# Antibody designs against a ubiquitin-like domain-containing protein from Myrtoideae

Target sequence: MAAPITSIGTERIDVRVRGQDDRILYFKINRTARLSRLFNIYCERRQLDVQTVQFLYEGNRITGNQTPQALGLEDGAELCAFVHQTGGGRQQHGHPISR

Starting antibody Fv (heavy chain H: and light chain L:, each numbered sequentially; target residues take no prefix): VH: QVQLVQSGAEVKKPGSSVKVSCKASGGSFSSYTIGWVRQAPGQGLEWVGSVFPAFGVTNYARKFQGRVTITADKSSNIAYMELTSLRFEDTAVYYCARGHDDDNDDVAYMKHYYIDVWGQGTTVTVSS VL: QSALTQPPSASGSPGQSVTISCTGTYNDDGYISYESWYQQHAGKVPKLMIFEDNKRPSGVPDRFSGSKSGNTASLTVSGLQAEDEADYYCSSDGDLPNARVFGGGTKLTVL

The predicted pose of the binder on its target:
Amino acid sequence: MAAPITSIGTERIDVRVRGQDDRILYFKINRTARLSRLFNIYCERRQLDVQTVQFLYEGNRITGNQTPQALGLEDGAELCAFVHQTGGGRQQHGHPISR
Amino acid sequence: QVQLVQSGAEVKKPGSSVKVSCKASGGSFSSYTIGWVRQAPGQGLEWVGSVFPAFGVTNYARKFQGRVTITADKSSNIAYMELTSLRFEDTAVYYCARGHDDDNDDVAYMKHYYIDVWGQGTTVTVSS
Amino acid sequence: QSALTQPPSASGSPGQSVTISCTGTYNDDGYISYESWYQQHAGKVPKLMIFEDNKRPSGVPDRFSGSKSGNTASLTVSGLQAEDEADYYCSSDGDLPNARVFGGGTKLTVL
């Protein structure tokens, strides 16, 4: 028996994440992918500990187990990232970013 | 595979404008950064600017601010660069360029500036 | 001059290694930057050789390698061959598009 094609469309949407400093990173994410994958990449690029970052969509907290589809994210959606302190952690401003 | 095909050579007078087109064939560029790079005769590569069509974001090198407009038509896969108030030193080959996309990933961070596909170039000559 | 500085020329004999440096950055608060390298033979369009500091696109020989330390990116061409004679440009691949994108270029001569 031939296996069916398992892909339910490869539709990816464009999403952007705005940090507290108004810096924006841009992503493509499959509508069925877990947001934890996006959060991990975001934090890696911003040199943040993902466990210290809260992500919001339209003012509501979102979590890594959710998907764009479950949240109803559409193309061009903007997420916000906020660093909250646990035990006094701090994101270093002006970290040297070489070219 | 994806190819970027640019419009033909242009000869222009100082003070006029030129609009160069760049069409993607064999693929789409609506979700990529589309950049423009020029090279004057005997000179190095010089970034002109870019557009990110998915968000409508444009960015221009400071040298070209006020003289360049970069646009993209997502439905036709054509990007445009218009340069106004042409000067003799604008004589160059103008390349369009597409950034890389990790098509196989469920999540991809968009890398706006490095270029993996180049157009063939459009020679713009500014002479009186 | 640009914010990315390359030596204007470099040379080596066949079989040797040559390293081309690219120094300087435009740091725009909190954006991570990666460097890339482009090869351009005379009369040809540029070709991507290295991206994200040290990665090779498919089809680029592994004798081309990239590295970065501090504000200096380096392209090393080992096992130098005659066809490696070309101009080489470094570029900063950041998220902020108005940063200077290319170094001034290095003409590599194979002796």

All structures and binding effects here are computed, not measured, and may be mistaken.

## Design 1: L:Y31E

L:Y31, in CDR-L1, rests against the target's L25. What does glutamate do in its place?

Prediction: The change improves binding, and this design becomes the template, the best so far and the base for further changes. L:E31 only grazes L25 and R45, but an acid near that arginine is plausibly favorable. Contacts also shift elsewhere, with H:V57 and L:P97 reaching Y26, so the cause may not be purely local.

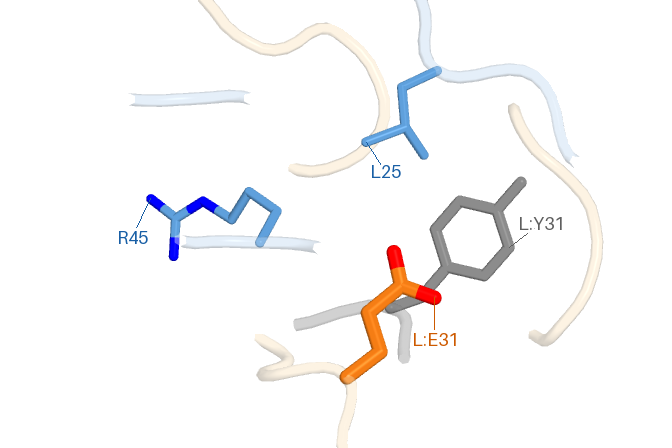
L:Y31E near L25 and R45, with the old binder overlaid on the new pose, the old side chain gray, the new one orange and target residues blue. Each close-up shows one of several predicted models, with close polar atoms joined by dashes; the text goes by what most predictions agree on, which may be fewer bonds.

## Design 2: H:F55I/L:G30N

H:F55, in CDR-H2, lies against D14, V15, R16, Y26 and G76, while L:G30 makes a backbone hydrogen bond to Q47. How do isoleucine and asparagine fare?

Prediction: The pair is very harmful, and the template stays. The complex cannot be placed reliably, so there are no new contacts to read. Losing the broad aromatic ring is a plausible cause, but this design cannot separate the changes.

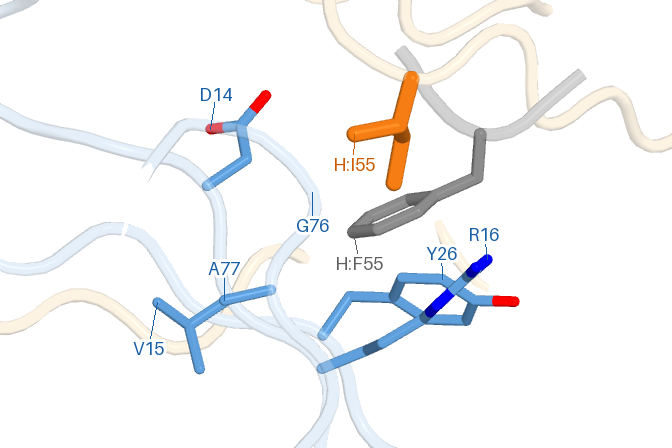
H:F55I with target residues D14, V15, R16, Y26, G76 and A77.

## Design 3: H:Y109D

H:Y109, in CDR-H3, touches L25, F27 and the helix residue R45. What happens when it becomes aspartate?

Prediction: This design comes out ahead and is the new template. H:D109 gives up L25, keeps F27 and forms a salt bridge with R45. The charge pairing probably outweighs the lost ring, even though the positive H:K111 now lies close to R45 too.

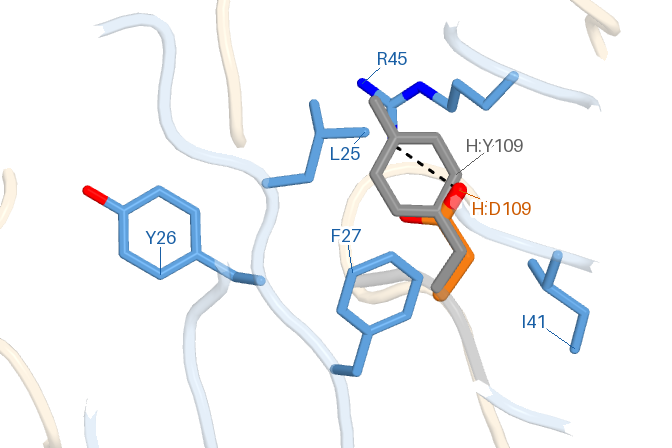
H:Y109D with L25, Y26, F27, I41 and R45.

## Design 4: H:A54I/L:G30N

H:A54, in CDR-H2, touches D14, and L:G30 now has no lasting target contact. Do larger side chains make a difference?

Prediction: Binding is essentially unchanged, so the template stands. H:I54 reaches D75 as well as D14, and L:N30 brushes Q47. A hydrocarbon probably gains little between acids. Since L:G30N is tolerated here, H:F55I becomes the likelier cause of the loss in design 2.

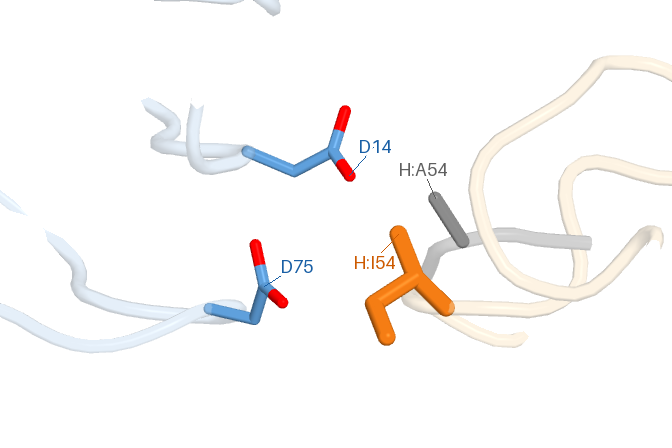
H:A54I with D14 and D75.

## Design 5: H:A54T

The template still has H:A54 against D14. How does threonine compare?

Prediction: Threonine is helpful and is carried forward. Like isoleucine it reaches D75, but it also hydrogen-bonds to D14. That suggests this acidic spot rewards a hydroxyl donor more than bulk alone.

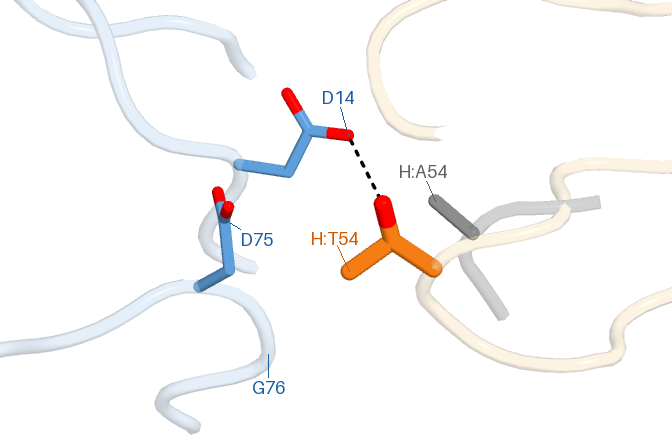
H:A54T with D14, D75 and G76.

## Design 6: H:M110S

H:M110 lies across D14, Y26, F27 and K28, and its backbone hydrogen-bonds to that of Y26. What does serine do here?

Prediction: The design is a weaker binder and is set aside. The backbone bond survives, but only Y26 remains in contact. Serine is probably too short to cover the strand surface that methionine spans.

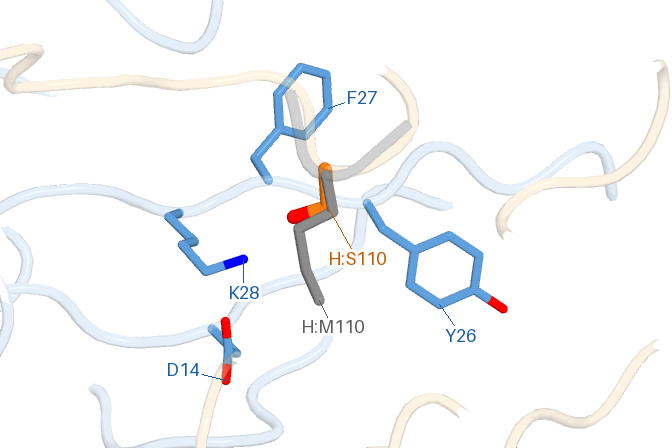
H:M110S with D14, Y26, F27 and K28.

## Design 7: H:F55Y

H:F55 sits among D14, V15, R16, Y26 and G76. What is the effect of adding a hydroxyl to its ring?

Prediction: Binding is severely impaired, and phenylalanine stays. H:Y55 keeps most contacts and hydrogen-bonds to the backbone of V15 and R16. Elsewhere, H:V57 leaves Y26, and a salt bridge that L:E31 makes with R45 in the template disappears. Accommodating the hydroxyl may nudge the binder out of its best fit, so new hydrogen bonds need not mean a gain.

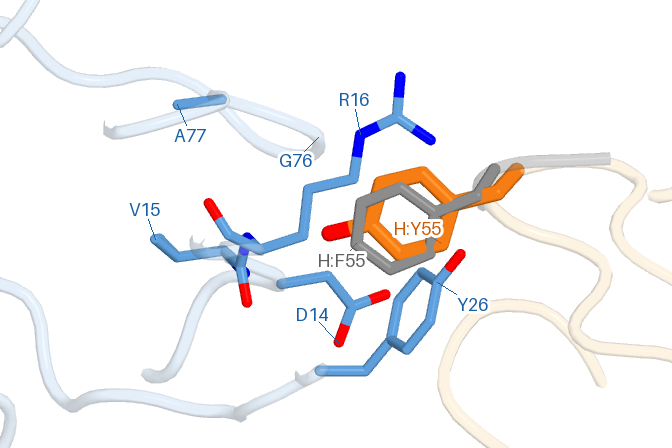
H:F55Y with D14, V15, R16, Y26, G76 and A77.

## Design 8: H:V107D

H:V107 nestles between the strand residue I29 and the helix residues R37, L38 and I41. How does aspartate fare there?

Prediction: It falls far behind the template and is dropped. The pose shifts, with H:D107 forming a salt bridge to R37, touching A33 and pairing its backbone with N30. It abandons I29, L38 and I41, probably because a charge is costly to bury in this hydrophobic pocket.

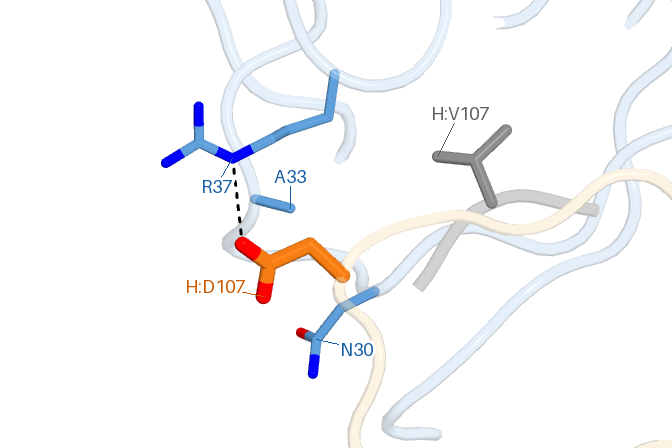
H:V107D with N30, A33 and R37, the old binder overlaid on the new pose.

## Design 9: H:V107Y

Starting again from H:V107 among I29, R37, L38 and I41, what does tyrosine do?

Prediction: This is a much weaker binder, so valine remains. H:Y107 touches I29, R37 and I41 but misses L38. The ring is probably too large to seat where valine does; together with aspartate, it points to a need for a compact, nonpolar residue.

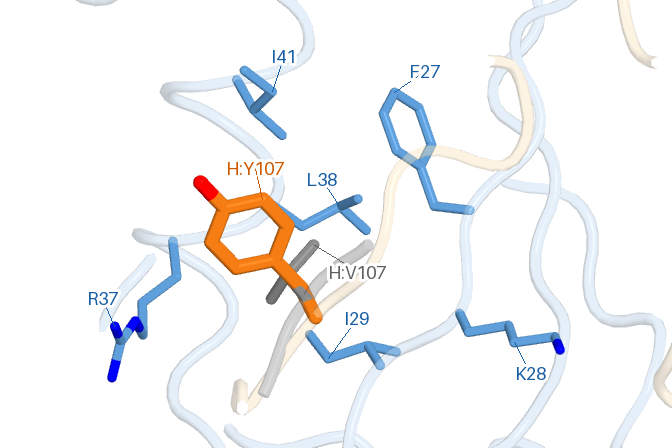
H:V107Y with F27, K28, I29, R37, L38 and I41.

## Design 10: H:D106T/H:D109E

H:D106 pairs its backbone with N30, touches N30 and A33, and forms a salt bridge with R37. H:D109 touches F27 and pairs with R45. What follows from replacing both?

Prediction: The combination is strongly harmful and is not kept. H:T106 loses the backbone bond and salt bridge, leaving only glancing contacts. H:E109 holds R45 but leaves F27. CDR-H3 seems less well seated, though either change could be responsible.

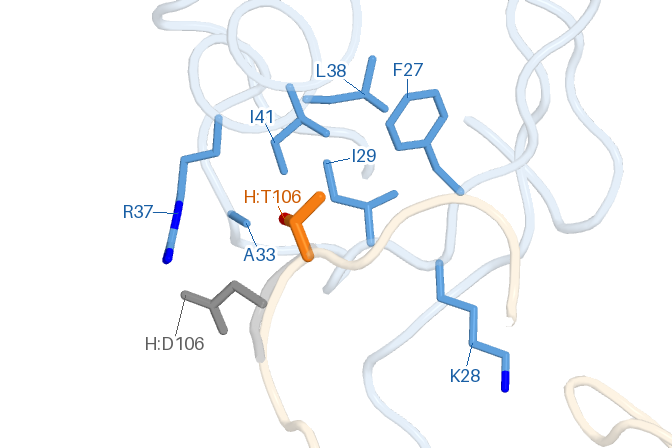
H:D106T with F27, K28, I29, A33, R37, L38 and I41.

## Design 11: H:D106Q/H:K111Y

H:D106 holds N30, A33 and R37, while H:K111 sits near the like-charged R45. How do neutral residues perform at both positions?

Prediction: The design comes out well behind, leaving the template as it is. H:Q106 keeps the backbone bond and touches A33 and R37, without the salt bridge. H:Y111 lies against R45, and CDR-H2 contacts rearrange. Either bulkier residue might disturb the fit, but the contacts do not settle why the loss is so large.

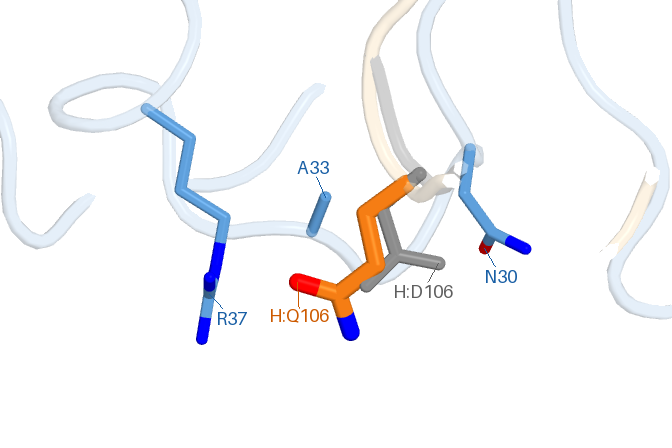
H:D106Q with N30, A33 and R37.

## Design 12: H:D101V/L:G30D

H:D101 forms a salt bridge with R12 and touches K28; L:G30 makes no persistent contact. What comes of removing one acid and adding another?

Prediction: Together the changes improve binding, and both enter the template. H:V101 still touches K28 and makes a backbone hydrogen bond to R12, while L:D30 skims Q47. H:D103 and H:D105 lose their bonds to R12. These contacts do not explain the gain, and neither change can be credited alone.

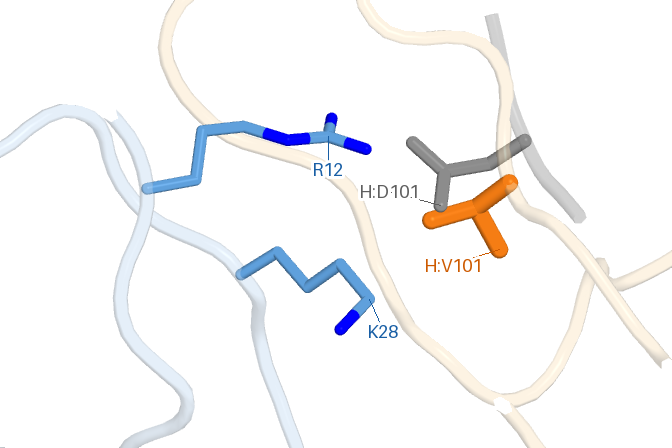
H:D101V with R12 and K28.

## Design 13: L:D30E

L:D30 is only just within reach of Q47. Does a longer acid matter?

Prediction: The change is harmless but brings no gain, so aspartate stays. L:E30 has no consistent target contact, as fits a position at the rim of the interface.

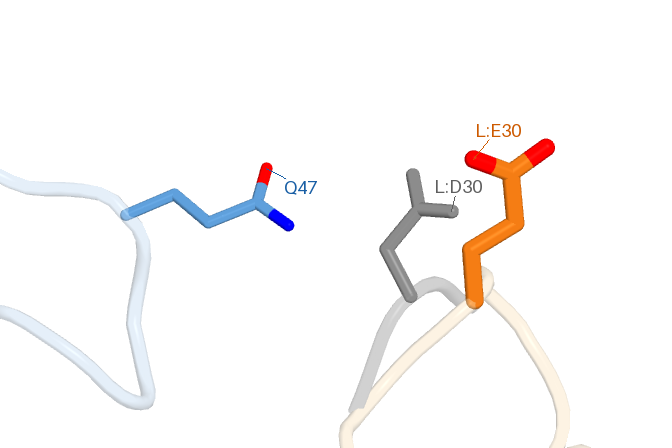
L:D30E with Q47.

## Design 14: H:S31T

H:S31, in CDR-H1, makes a backbone hydrogen bond to K28. What does an extra methyl group do?

Prediction: Binding stays about level, and serine is retained. H:T31 makes the same bond, which presumably depends little on the side chain.

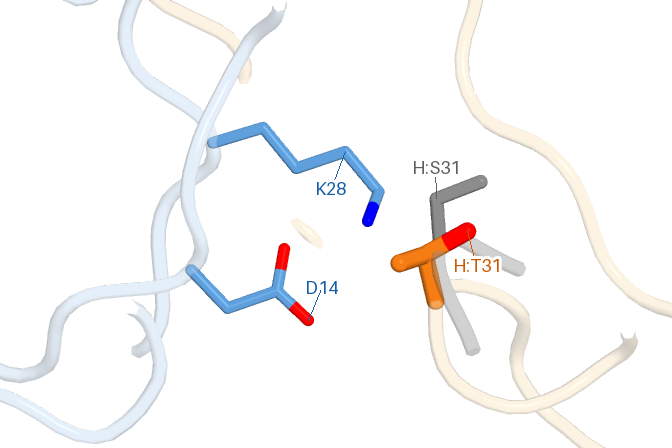
H:S31T with D14 and K28.

## Design 15: H:D106S

H:D106 pairs with the N30 backbone, touches A33 and forms a salt bridge with R37. How does serine compare?

Prediction: It comes out even with the template, which is kept. H:S106 retains the backbone bond and touches N30 but loses A33 and R37. The salt bridge therefore appears dispensable, and its loss alone is unlikely to explain designs 10 and 11.

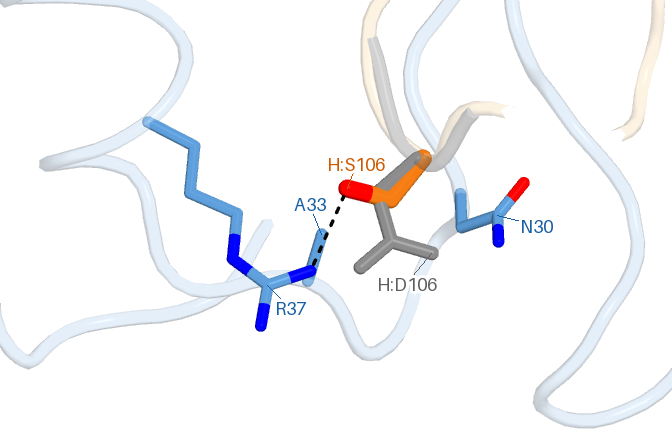
H:D106S with N30, A33 and R37.

## The best design

Design 12 is the best overall, carrying H:A54T/H:D101V/H:Y109D/L:G30D/L:Y31E. It is expected to be a far stronger binder than the starting antibody, and its interface is predicted with confidence.

Final sequence: VH: QVQLVQSGAEVKKPGSSVKVSCKASGGSFSSYTIGWVRQAPGQGLEWVGSVFPTFGVTNYARKFQGRVTITADKSSNIAYMELTSLRFEDTAVYYCARGHVDDNDDVADMKHYYIDVWGQGTTVTVSS VL: QSALTQPPSASGSPGQSVTISCTGTYNDDDEISYESWYQQHAGKVPKLMIFEDNKRPSGVPDRFSGSKSGNTASLTVSGLQAEDEADYYCSSDGDLPNARVFGGGTKLTVL

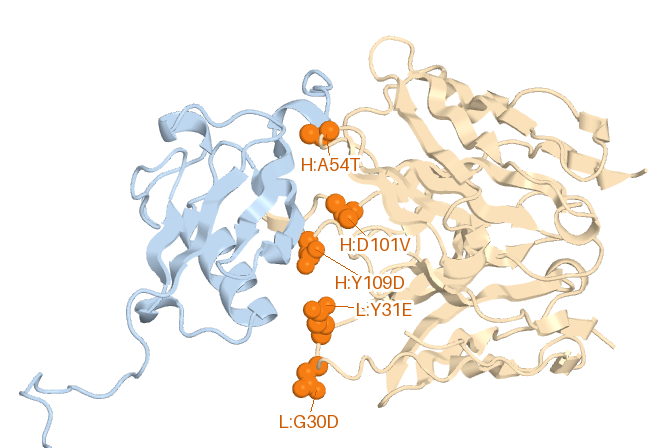
The whole final complex, with the target pale blue, the binder pale orange and side chains that differ from the start as orange spheres.

## What this target wants

The predictions favor a CDR-H3 that runs along the target strand, with the backbones of H:106, H:108 and H:110 bonded to N30, K28 and Y26. Nonpolar side chains anchor the interface: compact valine at H:107 between strand and helix, long methionine at H:110 across the strand, and phenylalanine at H:55 beside V15 and Y26.

Around these anchors, they favor acids at H:109 and L:31 facing R45, and threonine at H:54 to donate a hydrogen bond to D14. H:V101 and L:D30 are supported only as a pair. H:106 accepts aspartate or serine, while H:31 and L:30 tolerate conservative changes.

The predictions argue against a charge or a large ring at H:107, a short side chain at H:110, and tyrosine or probably isoleucine at H:55. The pairs H:D106T/H:D109E and H:D106Q/H:K111Y are also disfavored. A new salt bridge or hydrogen bond is unlikely to pay for disturbing an anchor.